The target was the phosphatase NudJ from Gammaproteobacteria.

Target sequence: MTDKRPWHAHVTVATVVERNGRFLMVQERAEGRTVINQPAGHLDPGESLIAAAERETREETGWQVAIQGLIGASLFEAANGVTYYRTSFFADVVAEIPDATLDKGIIQPLWLSRDELLERADELRSELVLATIDQYLAGHRYPLNLLY

Starting minibinder sequence: GLEELIELLKRNLKQSVKTYKETMAKAKARGASPEKLKRIDNIISQIVLRFIKQLNLVYAALPEEDGEMRAKVQGVIDDANAKLQEMKDILNQ

Here is the predicted structure of the unmutated complex.
Amino acid sequence: MTDKRPWHAHVTVATVVERNGRFLMVQERAEGRTVINQPAGHLDPGESLIAAAERETREETGWQVAIQGLIGASLFEAANGVTYYRTSFFADVVAEIPDATLDKGIIQPLWLSRDELLERADELRSELVLATIDQYLAGHRYPLNLLY
Amino acid sequence: GLEELIELLKRNLKQSVKTYKETMAKAKARGASPEKLKRIDNIISQIVLRFIKQLNLVYAALPEEDGEMRAKVQGVIDDANAKLQEMKDILNQ
Repeated sequence: MTDKRPWHAHVTVATVVERNGRFLMVQERAEGRTVINQPAGHLDPGESLIAAAERETREETGWQVAIQGLIGASLFEAANGVTYYRTSFFADVVAEIPDATLDKGIIQPLWLSRDELLERADELRSELVLATIDQYLAGHRYPLNLLY
Repeated sequence: GLEELIELLKRNLKQSVKTYKETMAKAKARGASPEKLKRIDNIISQIVLRFIKQLNLVYAALPEEDGEMRAKVQGVIDDANAKLQEMKDILNQ
């Protein structure tokens, strides 16, 4: 039965964290597959986008990061038909949290280069994984005051 | 600058196509399912398509009198389209 509510997208965040030419990634179970993605997740009610990005990174990788800027926003349609509005940030590493307990479904954090991600293309959650990294590498780095 | 961006995109395009060829050849030799081959193709083809989209936006923003840069960007666009067709041919072999 068709729902008459207006169409909507899910609001999500993602974070690019680079260290020594490698990127902080998350290996996780999603939709019956083991995939690799940036630390990412839904915006919670009452939460700022920046806070969501820091929280998801901590919860999924055990790394505390400081959000430095925006890479951009994109739309992504998943296999289940849901459209995600994804705001992507870049961040600096602050600290690894000792004895962190990661979210359910997270297999492990990984530090991978762009070349390593390309070689594992069939494991990537979507084309946005490399697209976001490529935007960051191309210099698409915008100040946080774009958000108000 | 702009020239640095174009050289980065050219380098990333070249590496993406090289990795596509190597990864597809290995997957085919190992008897990978058609579904796995299509996932590899989809991910890397979308990277190339995004490069083409970015380059077209750059081209459209260039002044008409900047013939050297317009030719350079068009050359990269043409090469990327040729590589995308080559990838389609490889997938269908």

All structures were computed, and each effect came from comparing predicted interfaces, not from measurement.

The first variant changed Ile47 to Leu in the binder's second helix, a swap predicted to improve binding. Isoleucine had rested against the target's Leu130. Leucine kept that contact and also reached Ala131 and Asp134 on the same target helix. The two side chains are equal in size, so the gain probably came from shape, with leucine's branch lying farther from the backbone. Leu47 was carried forward.

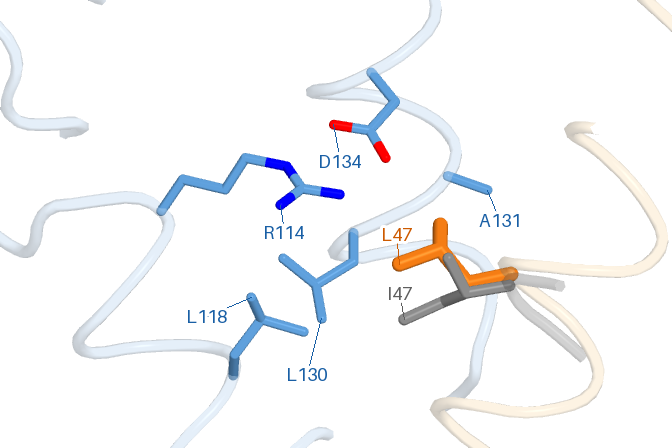
Ile47 to Leu, with the old side chain in gray, the new one in orange, and target residues including Leu130, Ala131 and Asp134 in blue. The close-ups each come from a single predicted structure, whose polar contacts are dashed; the discussion ignores those that don't recur across predictions.

Relative to the best design so far, swapping Lys36 to Met and Gln54 to Asn, both in the second helix, seemed in the prediction to strongly disfavor complex formation. Lys36 had formed a salt bridge with the target's Asp122, which the uncharged methionine only grazed. Gln54, by then hydrogen-bonded to the target's His140, gave way to a shorter amide with no lasting partner. The binder's Arg39 and Ile43 lost packing too. Either swap could have been responsible, and neither was kept.

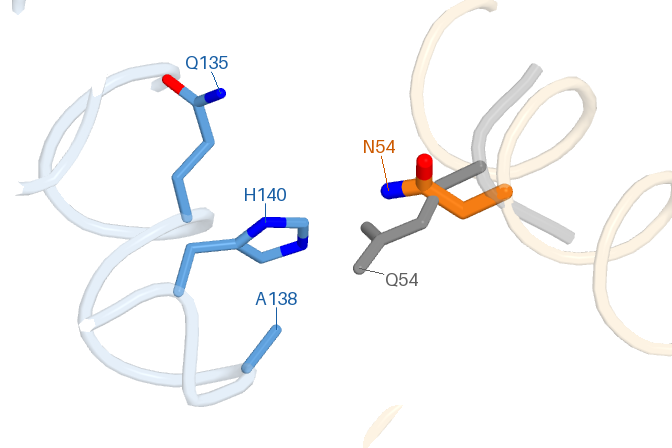
Gln54 to Asn beside the target's Gln135, Ala138 and His140.

The model suggested that Asn42 to His, in the binder's second helix, left affinity about where it was. Asparagine had only brushed the target's Glu127, whereas histidine hydrogen-bonded to it. The binder's Arg39 gained hydrogen bonds to the target backbone at Leu124 and Arg125, while its Ile43 lost contact with Leu124. The new polar contacts may have been offset by the lost packing, and Asn42 stayed.

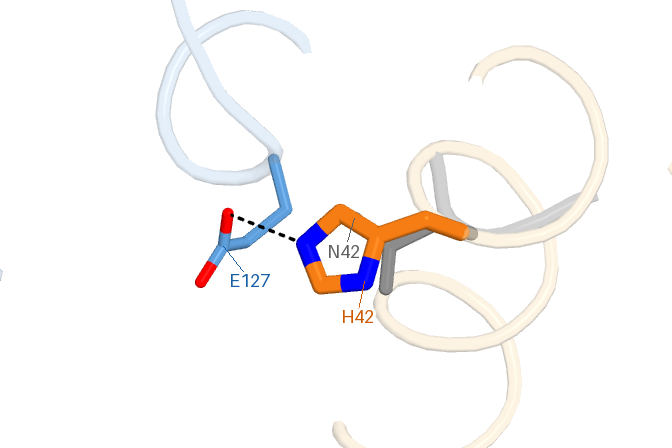
Asn42 to His beside the target's Glu127.

For Thr19 to Trp in the first helix, together with Lys36 to His in the second, the model expected binding to hold. Tryptophan kept threonine's contacts with the target's Leu118 and Glu119, reached Ala121, and hydrogen-bonded to the Leu118 backbone. Histidine gave up the salt bridge to the target's Asp122. Elsewhere on the binder, Arg50 gained contacts while Gln15, Ser16 and Arg39 lost some. Gains and losses may have canceled, and the pair was not retained.

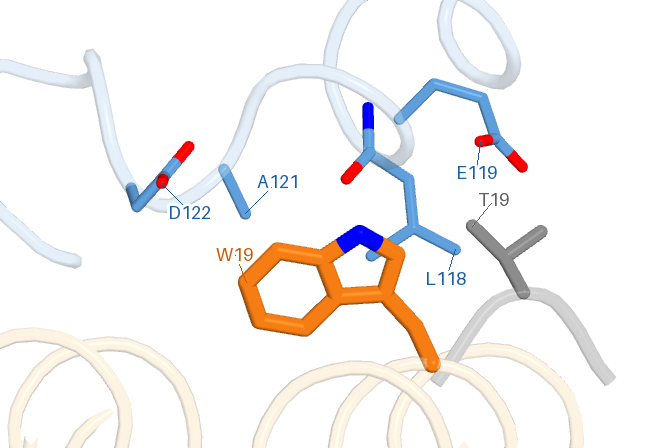
Thr19 to Trp with the target's Leu118, Glu119, Ala121 and Asp122.

The next swap modeled was Arg39 to Asn in the second helix, and it appeared to impair binding severely. Arginine had lain against the target's Asp122, though close to the like charge of the target's Arg33. Asparagine removed that positive charge and hydrogen-bonded to the Asp122 backbone. A long arginine beside the acidic residue was apparently worth more than relief from repulsion, and Arg39 remained.

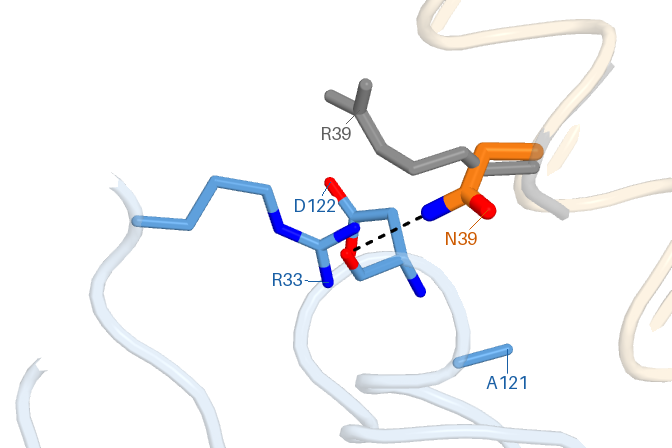
Arg39 to Asn with the target's Arg33, Ala121 and Asp122.

With Asn12 changed to Glu in the binder's first helix, binding was predicted to be badly compromised. Asparagine had packed against the target's Arg114. Glutamate might have paired with that arginine, but here it made only glancing contact with the target's Asp134, another acid. Unfavorable charge was one possible cause, and new packing between the binder's Arg50 and the target's Glu127 did not compensate. The swap was dropped.

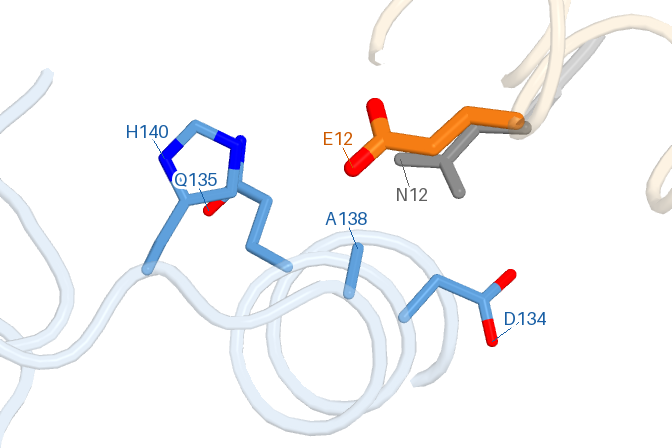
Asn12 to Glu, with the old binder laid onto the new pose and the target's Asp134, Gln135, Ala138 and His140 drawn.

Against the best design so far, Leu5 to Val with Ser16 to Ala, both in the first helix, seemed to weigh heavily against forming the modeled complex. The shorter valine scarcely reached the target's Ala138, where leucine had rested. Alanine lacked the hydroxyl of serine, and the hydrogen bond to the target's Arg114 disappeared. The binder's Gln15 also left the target's Asp115, and its Arg50 changed partners. Both swaps weakened a contact, so the cost could not be assigned to either, and both were discarded.

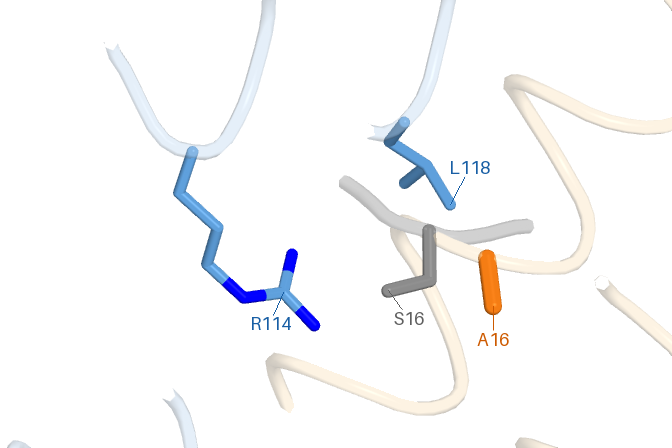
Ser16 to Ala beside the target's Arg114 and Leu118.

The model suggested that Asn12 to Glu, now combined with Gln54 to Met, left affinity far lower than before. This time the glutamate did form a salt bridge with the target's Arg114, but it also sat near the negative charge of Asp134. Methionine could not reproduce glutamine's hydrogen bond to the target's His140. Since Glu12 had fared poorly alone, the methionine's share was unclear. Neither swap was kept.

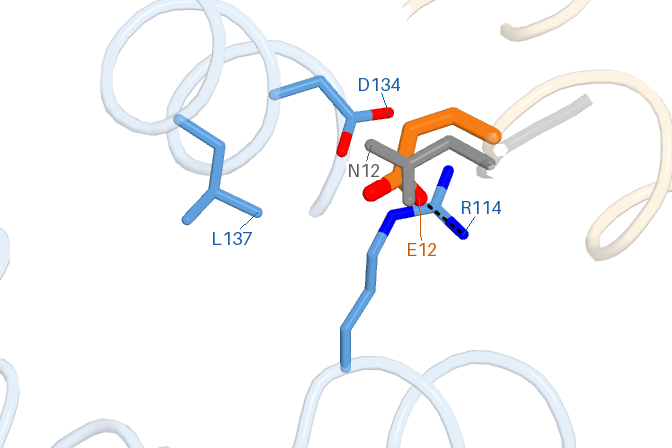
Asn12 to Glu among the target's Arg114, Asp134 and Leu137.

For Gln15 to Thr and Thr19 to Ile, a turn apart on the first helix, the model expected binding to rise sharply. Ile19 kept the contacts with the target's Leu118 and Glu119 and extended to Asp115, where Gln15 had packed. The smaller Thr15 only skimmed the surface, and the binder's Ser16 gained packing against the target's Leu118. A larger hydrophobic side chain beside a trimmed neighbor plausibly let the helices fit more closely, although neither swap was tried alone. This variant became the best design so far.

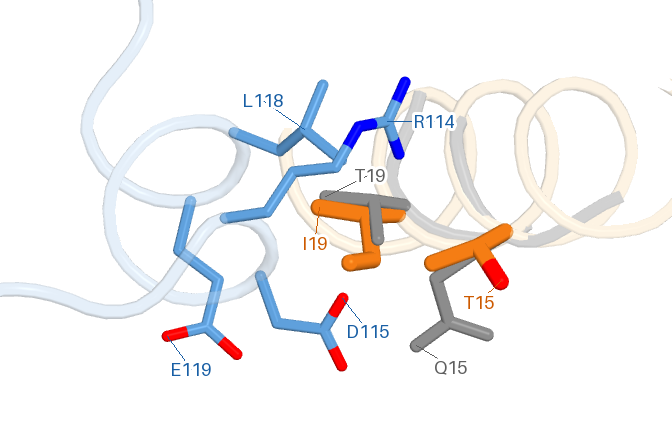
Thr19 to Ile and Gln15 to Thr with the target's Arg114, Asp115, Leu118 and Glu119.

Modeled on this new background, Thr23 to Val in the first helix appeared to leave binding unaffected. Threonine had lain at the fringe of the target's Leu118 and Glu119. Valine, with a methyl in place of the hydroxyl, settled against Glu119. So modest a contact at the edge of the interface presumably added little, and Thr23 stayed.

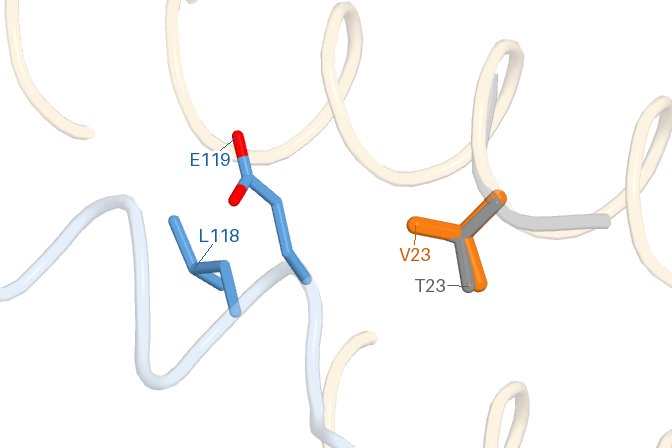
Thr23 to Val beside the target's Leu118 and Glu119.

If Thr23 to His and Arg39 to Asn were made together, the prediction ran, binding would probably be compromised. Histidine packed against the target's Glu119 and hydrogen-bonded to its backbone and to Asp122. Asn39 again bonded to the Asp122 backbone, this time packing against that residue too. The loss was milder than with Asn39 alone, perhaps because histidine compensated, but the underlying design had also changed. The pair was set aside.

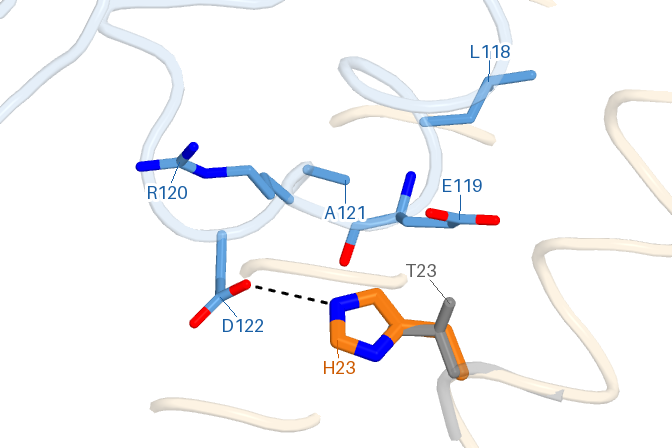
Thr23 to His with the target's Leu118 through Asp122.

Compared with the best design so far, the binder swap Arg39 to Lys was computed to strongly disfavor complex formation. Arginine had packed against the target's Asp122, but the lysine variant could not be placed reliably, so its contacts offered no explanation. Lysine retains the positive charge, which suggested that arginine's reach or its flat guanidinium group mattered. Arg39 was retained.

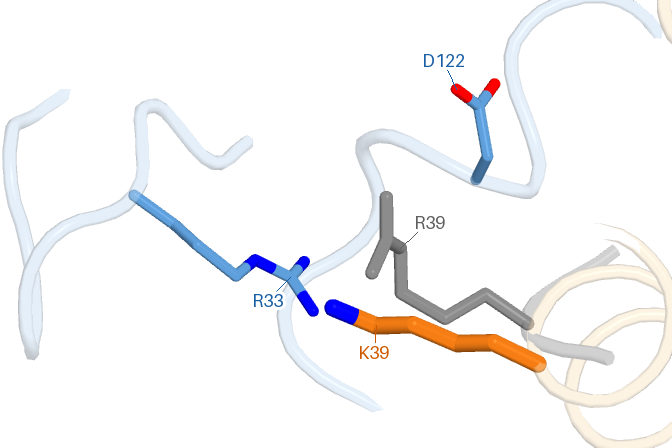
Arg39 to Lys, with the variant laid onto the earlier design's pose beside the target's Arg33 and Asp122.

The model indicated that Ile19 to Val, in the binder's first helix, left affinity lower than before. Valine still met the target's Leu118 and Glu119 but, being a carbon smaller, no longer reached Asp115. This single swap supported a role for isoleucine's extra length in the earlier gain, and Ile19 stayed.

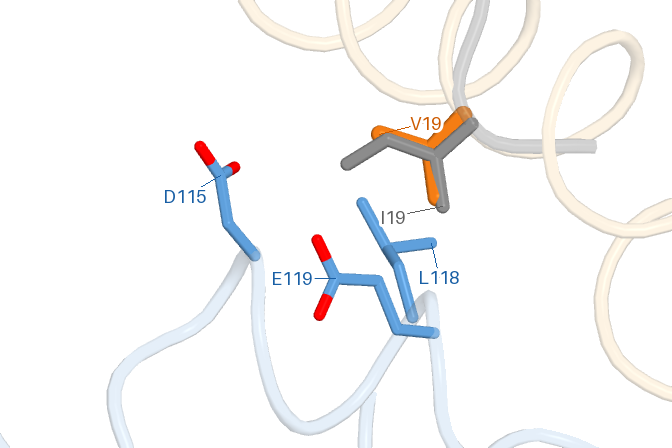
Ile19 to Val with the target's Asp115, Leu118 and Glu119.

For Phe51 to Arg in the second helix, with Leu62 to Ile in a binder loop, binding was expected to fall steeply. Phe51 had touched the target's Asp134 in the starting design but by now had no consistent partner, and position 62 had none before or after. Arg51 formed a salt bridge with Asp134 while approaching the target's positive Arg114. The binder's Arg50 gained contacts, but Leu5, Ser16 and Ile19 lost packing, suggesting a loosened first helix. Neither swap was carried forward.

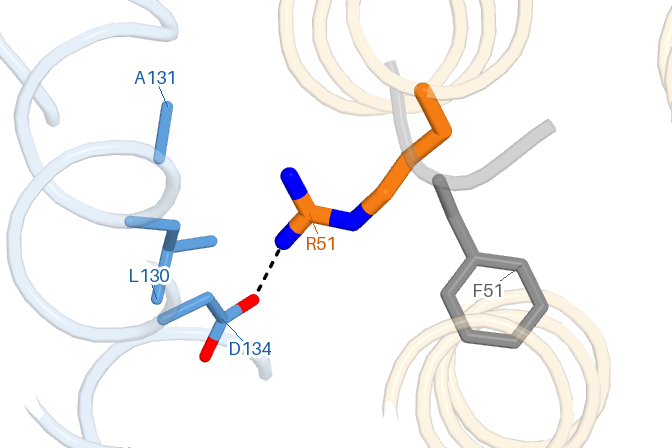
Phe51 to Arg with the target's Leu130, Ala131 and Asp134.

The next variant modeled was Ile44 to Leu in the second helix, which appeared to impair binding greatly. Isoleucine had nestled against the target's Leu118 and Ala121, whereas leucine only grazed Leu118 and Leu130. The binder shifted, its Leu5 leaving the target's Ala138 and its Asn12 and Ser16 losing their hold on Arg114. Branching close to the backbone seemed to suit this site, the reverse of the preference at position 47. Ile44 remained.

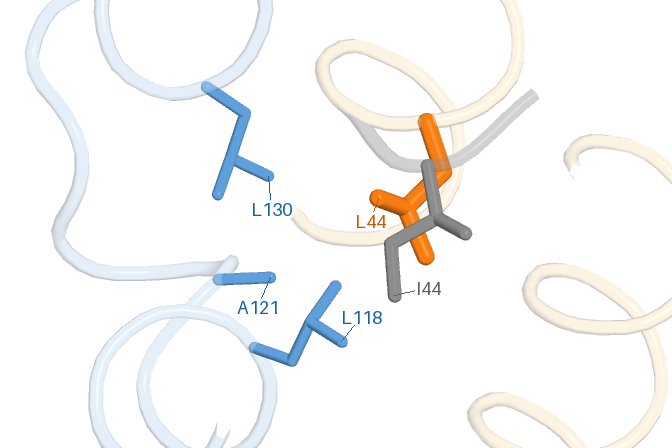
Ile44 to Leu among the target's Leu118, Ala121 and Leu130.

With Asn12 changed to Leu in the first helix, binding was predicted to be essentially untouched. Leucine preserved the packing against the target's Arg114, added a backbone hydrogen bond with it, and reached Asp134. The position thus seemed to accept a neutral side chain, polar or not, more readily than an acid. The added contacts brought no clear benefit, and Asn12 stayed.

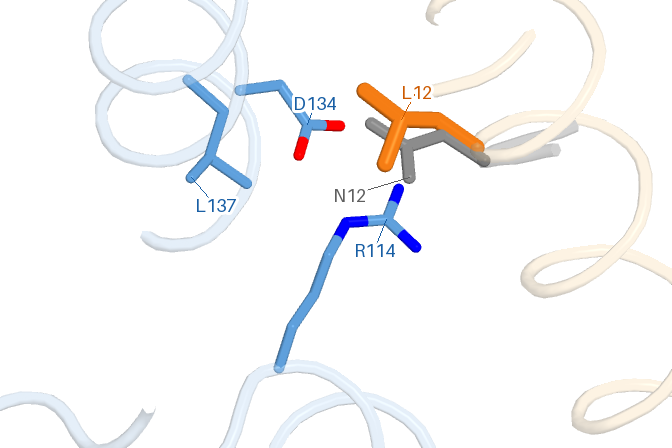
Asn12 to Leu among the target's Arg114, Asp134 and Leu137.

Relative to the best design so far, Phe51 to Arg with Lys83 to His, the latter in the binder's third helix, seemed in the model to disfavor complex formation. Arg51 again formed a salt bridge with the target's Asp134, while neither residue at position 83 engaged the target steadily. These contacts did not explain the loss. Arg51 was the likelier cause, having fared poorly with two different companions, though it was never tried alone. The variant was not kept.

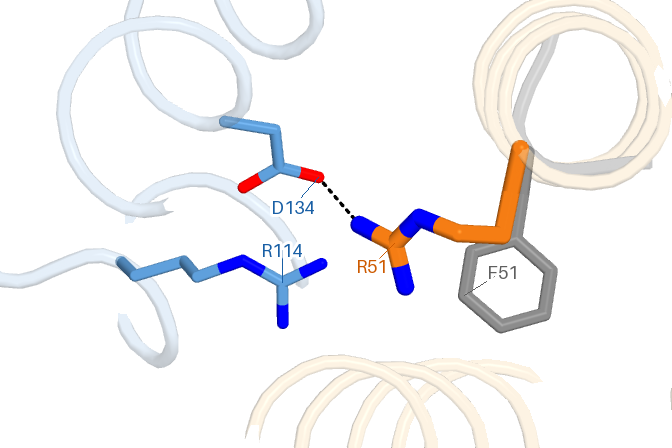
Phe51 to Arg beside the target's Arg114 and Asp134.

The best design overall carried Gln15 to Thr, Thr19 to Ile and Ile47 to Leu. It had a confidently modeled interface and was predicted to bind far better than the starting design.

Final sequence: GLEELIELLKRNLKTSVKIYKETMAKAKARGASPEKLKRIDNIISQLVLRFIKQLNLVYAALPEEDGEMRAKVQGVIDDANAKLQEMKDILNQ

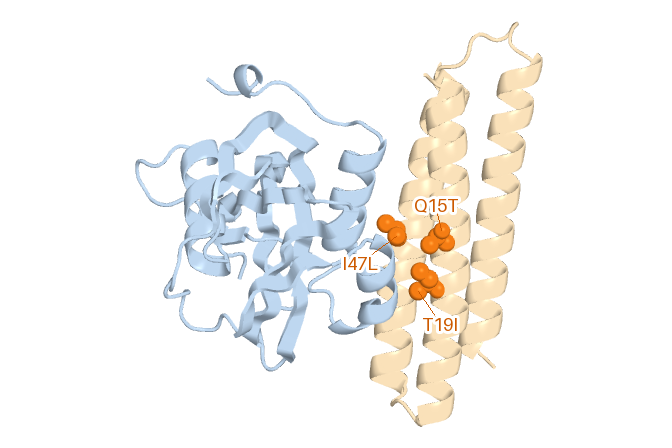
The whole final complex, with the target in pale blue, the binder in pale orange, and the side chains that differ from the start as orange spheres.

The predictions favored a binder whose first two helices laid closely fitted hydrophobic side chains against the target's helices: isoleucine at position 19, accompanied by Thr15, across the target's Asp115, Leu118 and Glu119; isoleucine at 44 against Leu118 and Ala121; and leucine at 47 against Leu130 and Ala131. At binder position 39, beside the target's Asp122, they preferred arginine to either lysine or asparagine. Less directly, through paired swaps, they supported keeping the binder's Leu5 against Ala138, Ser16 bonded to Arg114, Lys36 paired with Asp122, and Gln54 within reach of Gln135 or His140.

They argued against glutamate at binder position 12, valine in place of Ile19, leucine at 44 and probably arginine at 51. Added hydrogen bonds and salt bridges did not by themselves raise predicted affinity, and the gains came where aliphatic side chains packed more fully against the target.